A tryptophan on a helix, beside a stretch of beta strand, marks the binding site on this target, a YCII-related domain-containing protein from Mucilaginibacter. The binder is a nanobody. All structures and outcomes here are computed, with every verdict coming from a prediction and none from an assay.

Target sequence: MTKYIILVREPDGRADRPTEEQQSTHRANWNKWFEKHGPTGNFLGGSALSLNGKIIKGPDAEVIDGIHKVGAEIVGGYLLIQAENMDKAVEMAREIPVFEVDGYLEVRELQVTG

Starting nanobody: QVQLQESGGGLVQPGGSLRLSCAASGRTYKFLIDGWFRQAPGKGREFVASIRYSDGSTDYTDSVKGRFTISRDNAKNTMYLQMNNLKPEDTATYYCARGWAFFSRRLDKDANHWGQGTQVTVSS

Modelled complex:
Amino acid sequence: MTKYIILVREPDGRADRPTEEQQSTHRANWNKWFEKHGPTGNFLGGSALSLNGKIIKGPDAEVIDGIHKVGAEIVGGYLLIQAENMDKAVEMAREIPVFEVDGYLEVRELQVTG
Amino acid sequence: QVQLQESGGGLVQPGGSLRLSCAASGRTYKFLIDGWFRQAPGKGREFVASIRYSDGSTDYTDSVKGRFTISRDNAKNTMYLQMNNLKPEDTATYYCARGWAFFSRRLDKDANHWGQGTQVTVSS
Repeated sequence: MTKYIILVREPDGRADRPTEEQQSTHRANWNKWFEKHGPTGNFLGGSALSLNGKIIKGPDAEVIDGIHKVGAEIVGGYLLIQAENMDKAVEMAREIPVFEVDGYLEVRELQVTG
Repeated sequence: QVQLQESGGGLVQPGGSLRLSCAASGRTYKFLIDGWFRQAPGKGREFVASIRYSDGSTDYTDSVKGRFTISRDNAKNTMYLQMNNLKPEDTATYYCARGWAFFSRRLDKDANHWGQGTQVTVSS
């Protein structure tokens, strides 16, 4: 089994707020993913991320308030999973309901498994 | 096929205590979060308390802090809510619920599984 991180990349959301019905439907679709993959042992952990963060950069380790953005896009969450190979990891990730909120996923293999 | 069953509700005078129980069936996973919601007549369902399976961390709505204590017995797959210094405004149907500890620090109302509810009445 190889370990992968899934980075959930999505719009900030504050500029285009979804309806209550859209939010509930999105949560139900995420819950389907967790009900399917939680019991298998192949979901290893993860969390949605808040907008509360710091950036540390430069040779003096300067601390800057806020989170990294690519345009309006942020990393909204992460998941750690295990799968036999990248093709299987992608199959598992494709079921995440990111596209209904104009998001996308980045699936990366971990270099360290132990 | 998780099933949740509440017990321990009843009628109590102001200042009294009750202990609610929530027995769960099925397997448990470290990414689960269990908790209690309540609903008074004519009002929406409101978060009361939750406990994360992975580390036992707890969260409470402000109106019950210091009076209510949530806990779990892992061997019995049972969650408890100890309610002390009960007030008339605590009168409600209490529901236990289970969800995934992913979207927020506390259990939210889009939880996966719900019990049937148990009535708590605090009458002067």

Residues are numbered sequentially along each chain, not by an antibody scheme. The target's helical side presents Arg27, Trp30, Asn31, Phe34, Glu35, Gly38 and Pro39. Its loop residue Phe43 leads into a strand running from Leu44 to Ala48, with Tyr78 and Leu79 on another strand. Every swap is made in the nanobody and judged against the baseline, the best design so far.

Q: Trial 1 makes Phe102Leu and Phe103Tyr in CDR3. Phe102 lies against target Trp30, Phe34, Gly46, Ser47, Ala48 and Leu79, with a backbone-to-backbone hydrogen bond to Ala48. Phe103 touches target Arg27, Trp30 and Phe34. What happens?

A: Predicted binding is far weaker, and the baseline stays. The nanobody cannot be placed reliably, so no new contacts can be read. The paired phenylalanines probably fit this largely nonpolar patch closely, but either swap could be responsible.

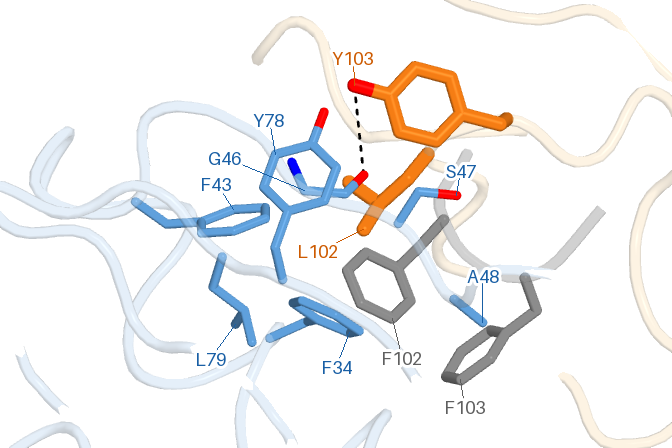
Phe102Leu and Phe103Tyr, with old side chains in gray, new ones in orange, and target residues including Phe34, Ala48 and Leu79 in blue. These views use one predicted model apiece and draw its polar contacts as dashes; only those that persist from model to model count as bonds in the text.

Q: Trial 2 pairs Trp100Leu with Asn112Ala in CDR3. Trp100 rests on target Phe34, Glu35 and Gly38, while Asn112 touches target Asn31 and hydrogen-bonds to Glu35. How does the design fare?

A: It ranks far worse, with no dependable binding position. Shrinking both side chains may leave too little contact with the helix.

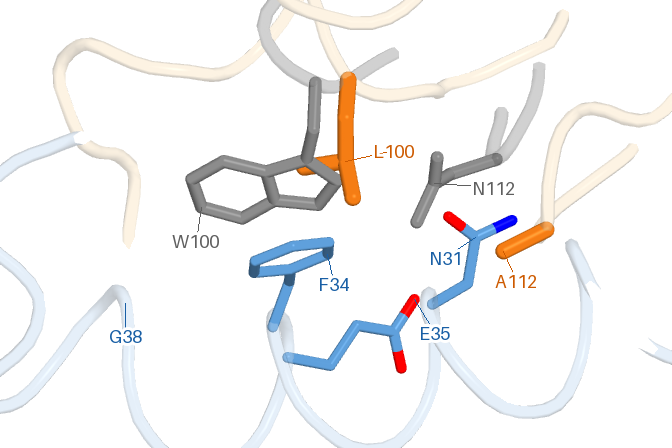
Trp100Leu and Asn112Ala beside target Asn31, Phe34, Glu35 and Gly38.

Q: Trial 3 makes Trp100Phe alone, changing the ring that covers target Phe34, Glu35 and Gly38. What is the effect?

A: Predicted binding is about the same, and the baseline keeps tryptophan. Phe100 meets target Asn31, Phe34 and Glu35, and binder Lys30 gains a hydrogen bond to the backbone of target Leu44. A smaller aromatic ring seems sufficient on this helical surface.

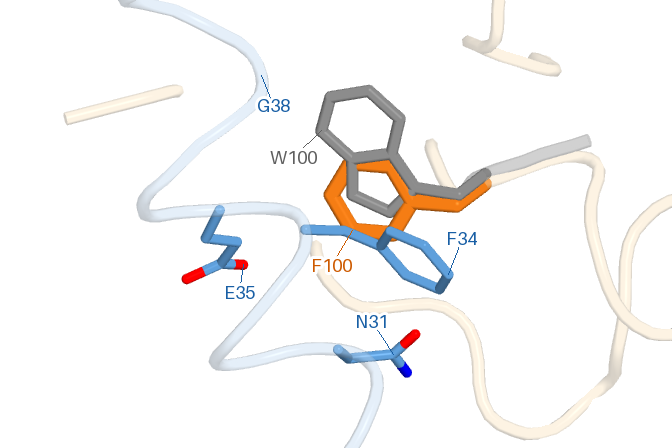
Trp100Phe with target Asn31, Phe34, Glu35 and Gly38.

Q: Trial 4 combines Asp110Asn and Ala111Tyr in CDR3. Asp110 touches target Arg27 and makes a backbone hydrogen bond to target Asn31, while Ala111 has no lasting contact. How does it rank?

A: It ranks better, and both swaps enter the baseline. Asn110 hydrogen-bonds to target Arg27, and Tyr111 finds no steady partner. Binder Asp108 loses its salt bridge to that arginine, but Lys109 gains one with target Glu20. Binder Trp100 now reaches target Pro39, and Phe103 reaches target Ala48. The loop may settle more snugly, though neither swap can be credited alone.

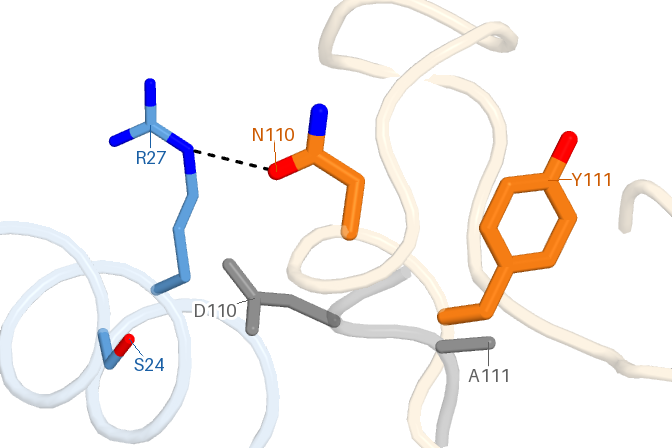
Asp110Asn and Ala111Tyr with target Ser24 and Arg27.

Q: Trial 5 makes Tyr53Ile in CDR2, where the tyrosine has no consistent contact with the target. What follows?

A: The ranking is essentially unchanged, and Tyr53 stays. Isoleucine does not engage the target either, which probably explains the indifference.

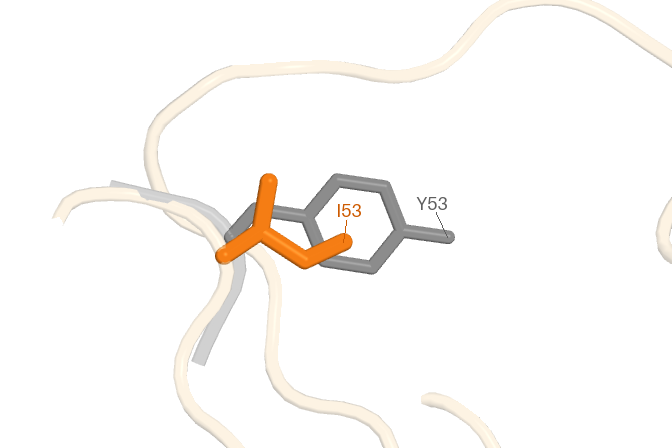
Tyr53Ile, with no target residue near enough to be drawn.

Q: Trial 6 joins Tyr29Asn in CDR1 to Phe102His. Tyr29 leans on target Pro39, and Phe102 sits between the target's helix and strands. What is predicted?

A: The design is predicted to bind much more weakly, and its placement is uncertain. Polar histidine may suit target Trp30, Phe34 and Leu79 poorly, though losing the tyrosine ring could also matter.

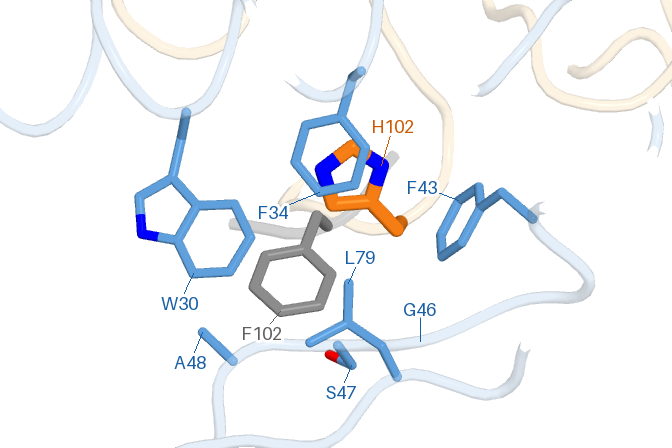
Phe102His among target residues including Trp30, Phe34, Ala48 and Leu79.

Q: Trial 7 tries Phe102Tyr with Phe103Ser. Phe102 spans target Phe34, Ala48 and Leu79, among others, and Phe103 now touches target Arg27, Trp30 and Ala48. Do the swaps help or hurt?

A: They are expected to hurt greatly, and no trustworthy complex emerges. A hydroxyl at 102 may be hard to bury, while serine at 103 gives up a broad nonpolar surface.

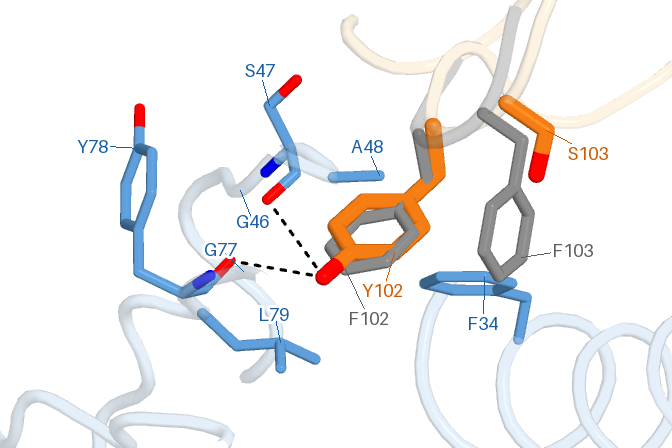
Phe102Tyr and Phe103Ser with target residues including Phe34, Ala48, Tyr78 and Leu79.

Q: Trial 8 makes Trp100Ile and Phe103Glu. Trp100 covers target Phe34, Glu35, Gly38 and Pro39 and hydrogen-bonds to Glu35. Phe103 adjoins target Arg27, Trp30 and Ala48. What results?

A: The pair is computed to be highly unfavorable, leaving the binding position unresolved. Glutamate could in principle pair with the target's arginine, but losing both aromatic rings probably outweighs any such benefit.

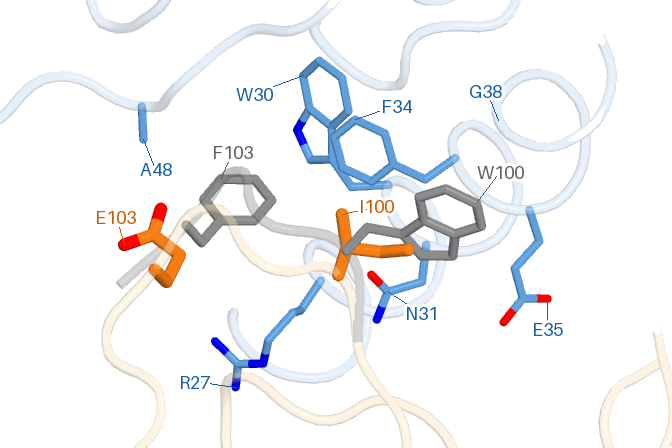
Trp100Ile and Phe103Glu with target residues including Arg27, Trp30, Phe34 and Glu35.

Q: Trial 9, Asn112Gln, lengthens the amide side chain that touches target Asn31 and hydrogen-bonds to Glu35. How does it compare?

A: Predicted binding is weaker, so the swap is dropped. Gln112 touches both residues but hydrogen-bonds to Asn31 instead, and the salt bridge from binder Lys109 to target Glu20 disappears. The extra length may nudge the loop out of position.

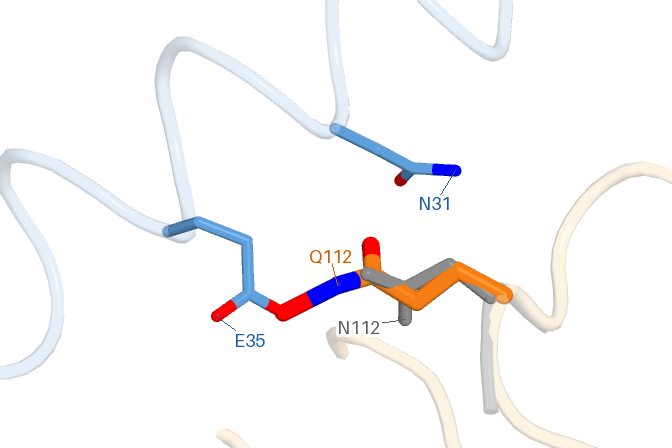
Asn112Gln beside target Asn31 and Glu35.

Q: Trial 10 couples Phe103Ile with His113Gln in CDR3. Phe103 contacts target Arg27, Trp30 and Ala48, and His113 hydrogen-bonds to target Glu35. Where does the design land?

A: It ranks far worse, without a reliable arrangement to inspect. Branched isoleucine may be a poor substitute for a flat ring, although the histidine swap could share the blame.

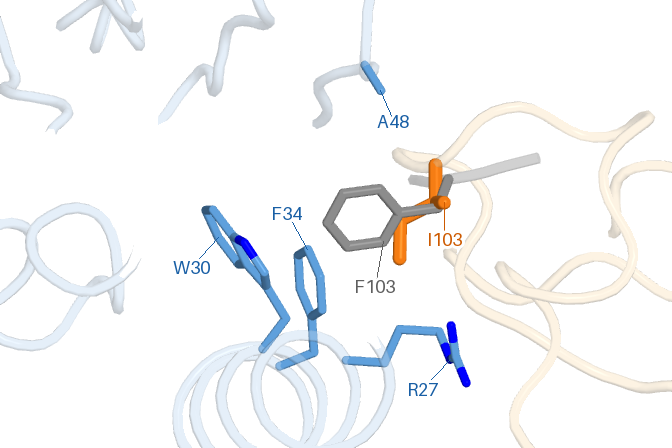
Phe103Ile with target Arg27, Trp30, Phe34 and Ala48.

Q: Trial 11 makes Arg27Asp and Phe31Gln in CDR1. The binder's own Arg27 has no steady partner on the target, while its Phe31 lies along target Phe43, Leu44 and Gly45. What happens?

A: This design is predicted to bind more tightly and becomes the baseline. Gln31 still touches target Phe43 and Leu44 and also hydrogen-bonds to their backbone. Binder Asp27 makes no lasting contact, and Lys109 gains a backbone hydrogen bond to target Asn31. An amide plausibly suits the exposed backbone where the strand begins, but the charge reversal may contribute too.

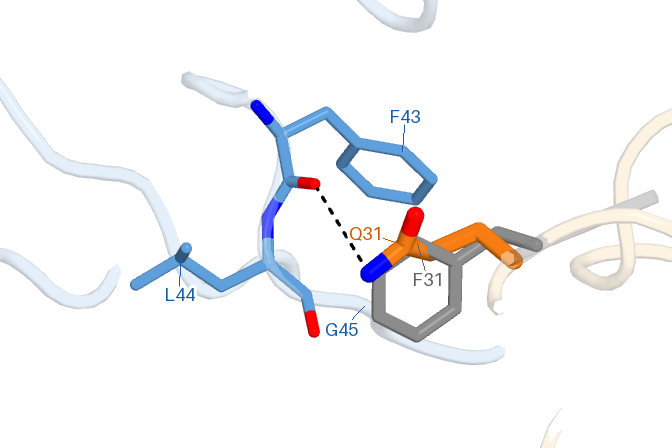
Phe31Gln alongside target Phe43, Leu44 and Gly45.

Q: Trial 12 introduces Phe102Ile and Phe103Leu, replacing rings that both touch target Trp30 and Ala48 with aliphatic side chains. What is the outcome?

A: Predicted binding is much weaker, and the nanobody has no convincing placement. Both replacements are hydrophobic, which suggests that ring shape or size matters at one or both positions.

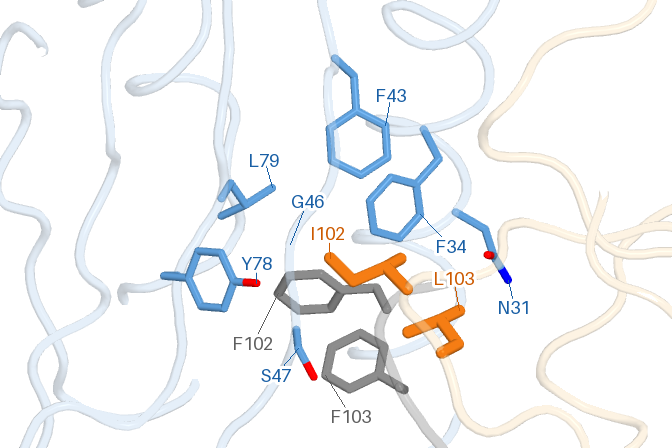
Phe102Ile and Phe103Leu with target residues including Phe34, Gly46, Ser47 and Leu79.

Q: Trial 13 combines Tyr29Phe, at the contact with target Pro39, and Phe103Gly, at the contact with target Arg27, Trp30 and Ala48. How does it fare?

A: The combination is computed to be very unfavorable, and its contacts cannot be trusted. Glycine is the likelier cause, since it removes a whole side chain and can loosen the loop, whereas position 29 keeps its ring.

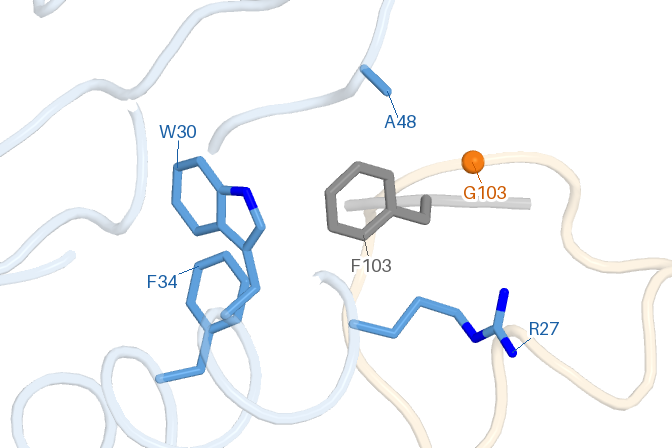
Phe103Gly with target Arg27, Trp30, Phe34 and Ala48.

Q: Trial 14 makes Phe103Tyr alone, adding a hydroxyl to the ring beside target Arg27, Trp30 and Ala48. What does it do?

A: It is expected to hurt badly, so Phe103 stays. Tyr103 still touches Arg27 and Ala48, but a hydrogen bond replaces the packing against Trp30. Binder Phe102 gains a backbone hydrogen bond to target Ser47, while Lys109 loses its bond to target Asn31, and Asn112 and His113 no longer press against target Glu35. Accommodating the hydroxyl seems to shift the loop at a cost the new bonds do not repay.

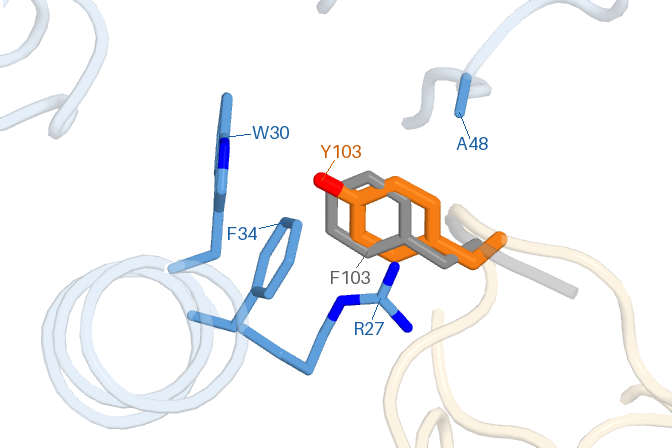
Phe103Tyr beside target Arg27, Trp30, Phe34 and Ala48.

Q: Trial 15 makes Asn112Pro. In this baseline, Asn112 touches target Asn31 and Glu35 and hydrogen-bonds to the latter. What is predicted?

A: Predicted binding is stronger, and proline joins the baseline. Pro112 touches only target Asn31, and binder Lys109 loses its backbone hydrogen bond to that residue, so the contacts do not explain the gain. Compact, rigid proline may steady the loop in a way that asparagine and the longer glutamine cannot.

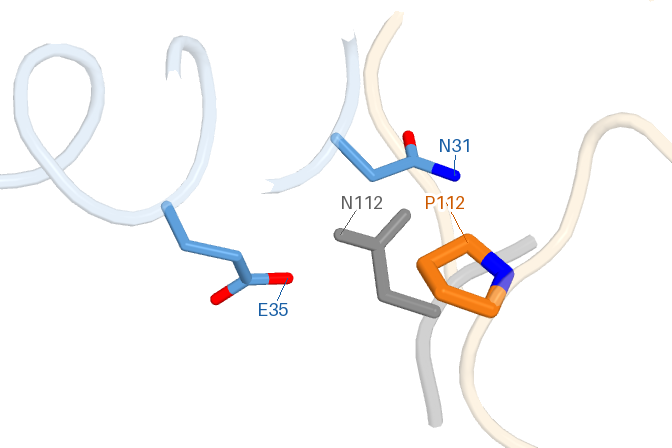
Asn112Pro beside target Asn31 and Glu35.

Q: Trial 16 pairs Tyr29Lys with Phe102Leu. Tyr29 rests on target Pro39, and Phe102 nestles among target Trp30, Phe34 and the strands. How does it rank?

A: It ranks far worse, with no credible bound arrangement, and the baseline stands. Leucine may underfill the space that phenylalanine occupies, though the lysine's effect cannot be separated.

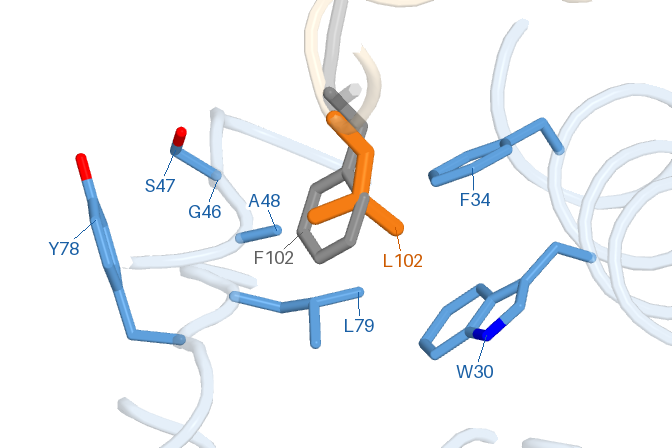
Phe102Leu among target residues including Trp30, Phe34, Ala48 and Leu79.

The best design overall carries Arg27Asp, Phe31Gln, Asp110Asn, Ala111Tyr and Asn112Pro. It ranks far better than the starting nanobody, and its interface is predicted with confidence.

Final nanobody: QVQLQESGGGLVQPGGSLRLSCAASGDTYKQLIDGWFRQAPGKGREFVASIRYSDGSTDYTDSVKGRFTISRDNAKNTMYLQMNNLKPEDTATYYCARGWAFFSRRLDKNYPHWGQGTQVTVSS

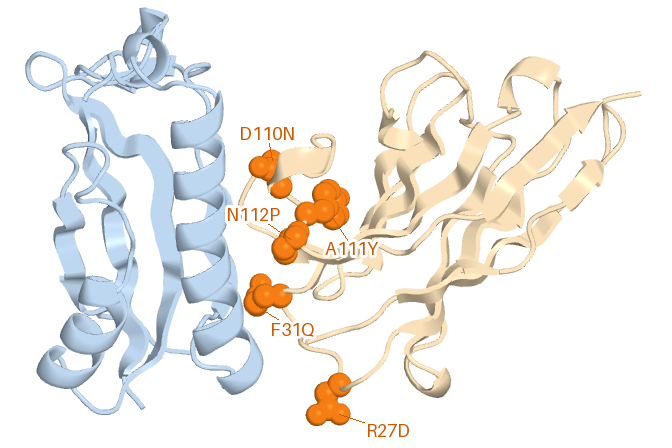
The whole final complex, with the target in pale blue, the binder in pale orange, and side chains that differ from the start as orange spheres.

The predictions favor an aromatic core in the binder's CDR3. Phe102 fills the space between target Trp30, Phe34 and the strands, pairing its backbone with Ala48, while Phe103 lies against target Arg27, Trp30 and Ala48. Every design altering either ring ranks far worse, although Phe102 is never changed alone. Binder position 100 accepts tryptophan or phenylalanine over target Phe34 and Glu35.

Around this core, the favored binder has Tyr29 on target Pro39 and a compact Pro112 on target Asn31. Polar side chains supply hydrogen bonds: Gln31 to the backbone of target Leu44, Asn110 to target Arg27, and His113 to target Glu35. Both amides arrive with companion swaps, so their individual value is uncertain.

The predictions argue directly against tyrosine at binder position 103 and glutamine at 112. On the less specific evidence of paired swaps, they also discourage aliphatic residues at 100, and aliphatic, smaller or more polar replacements for the rings at 102 and 103.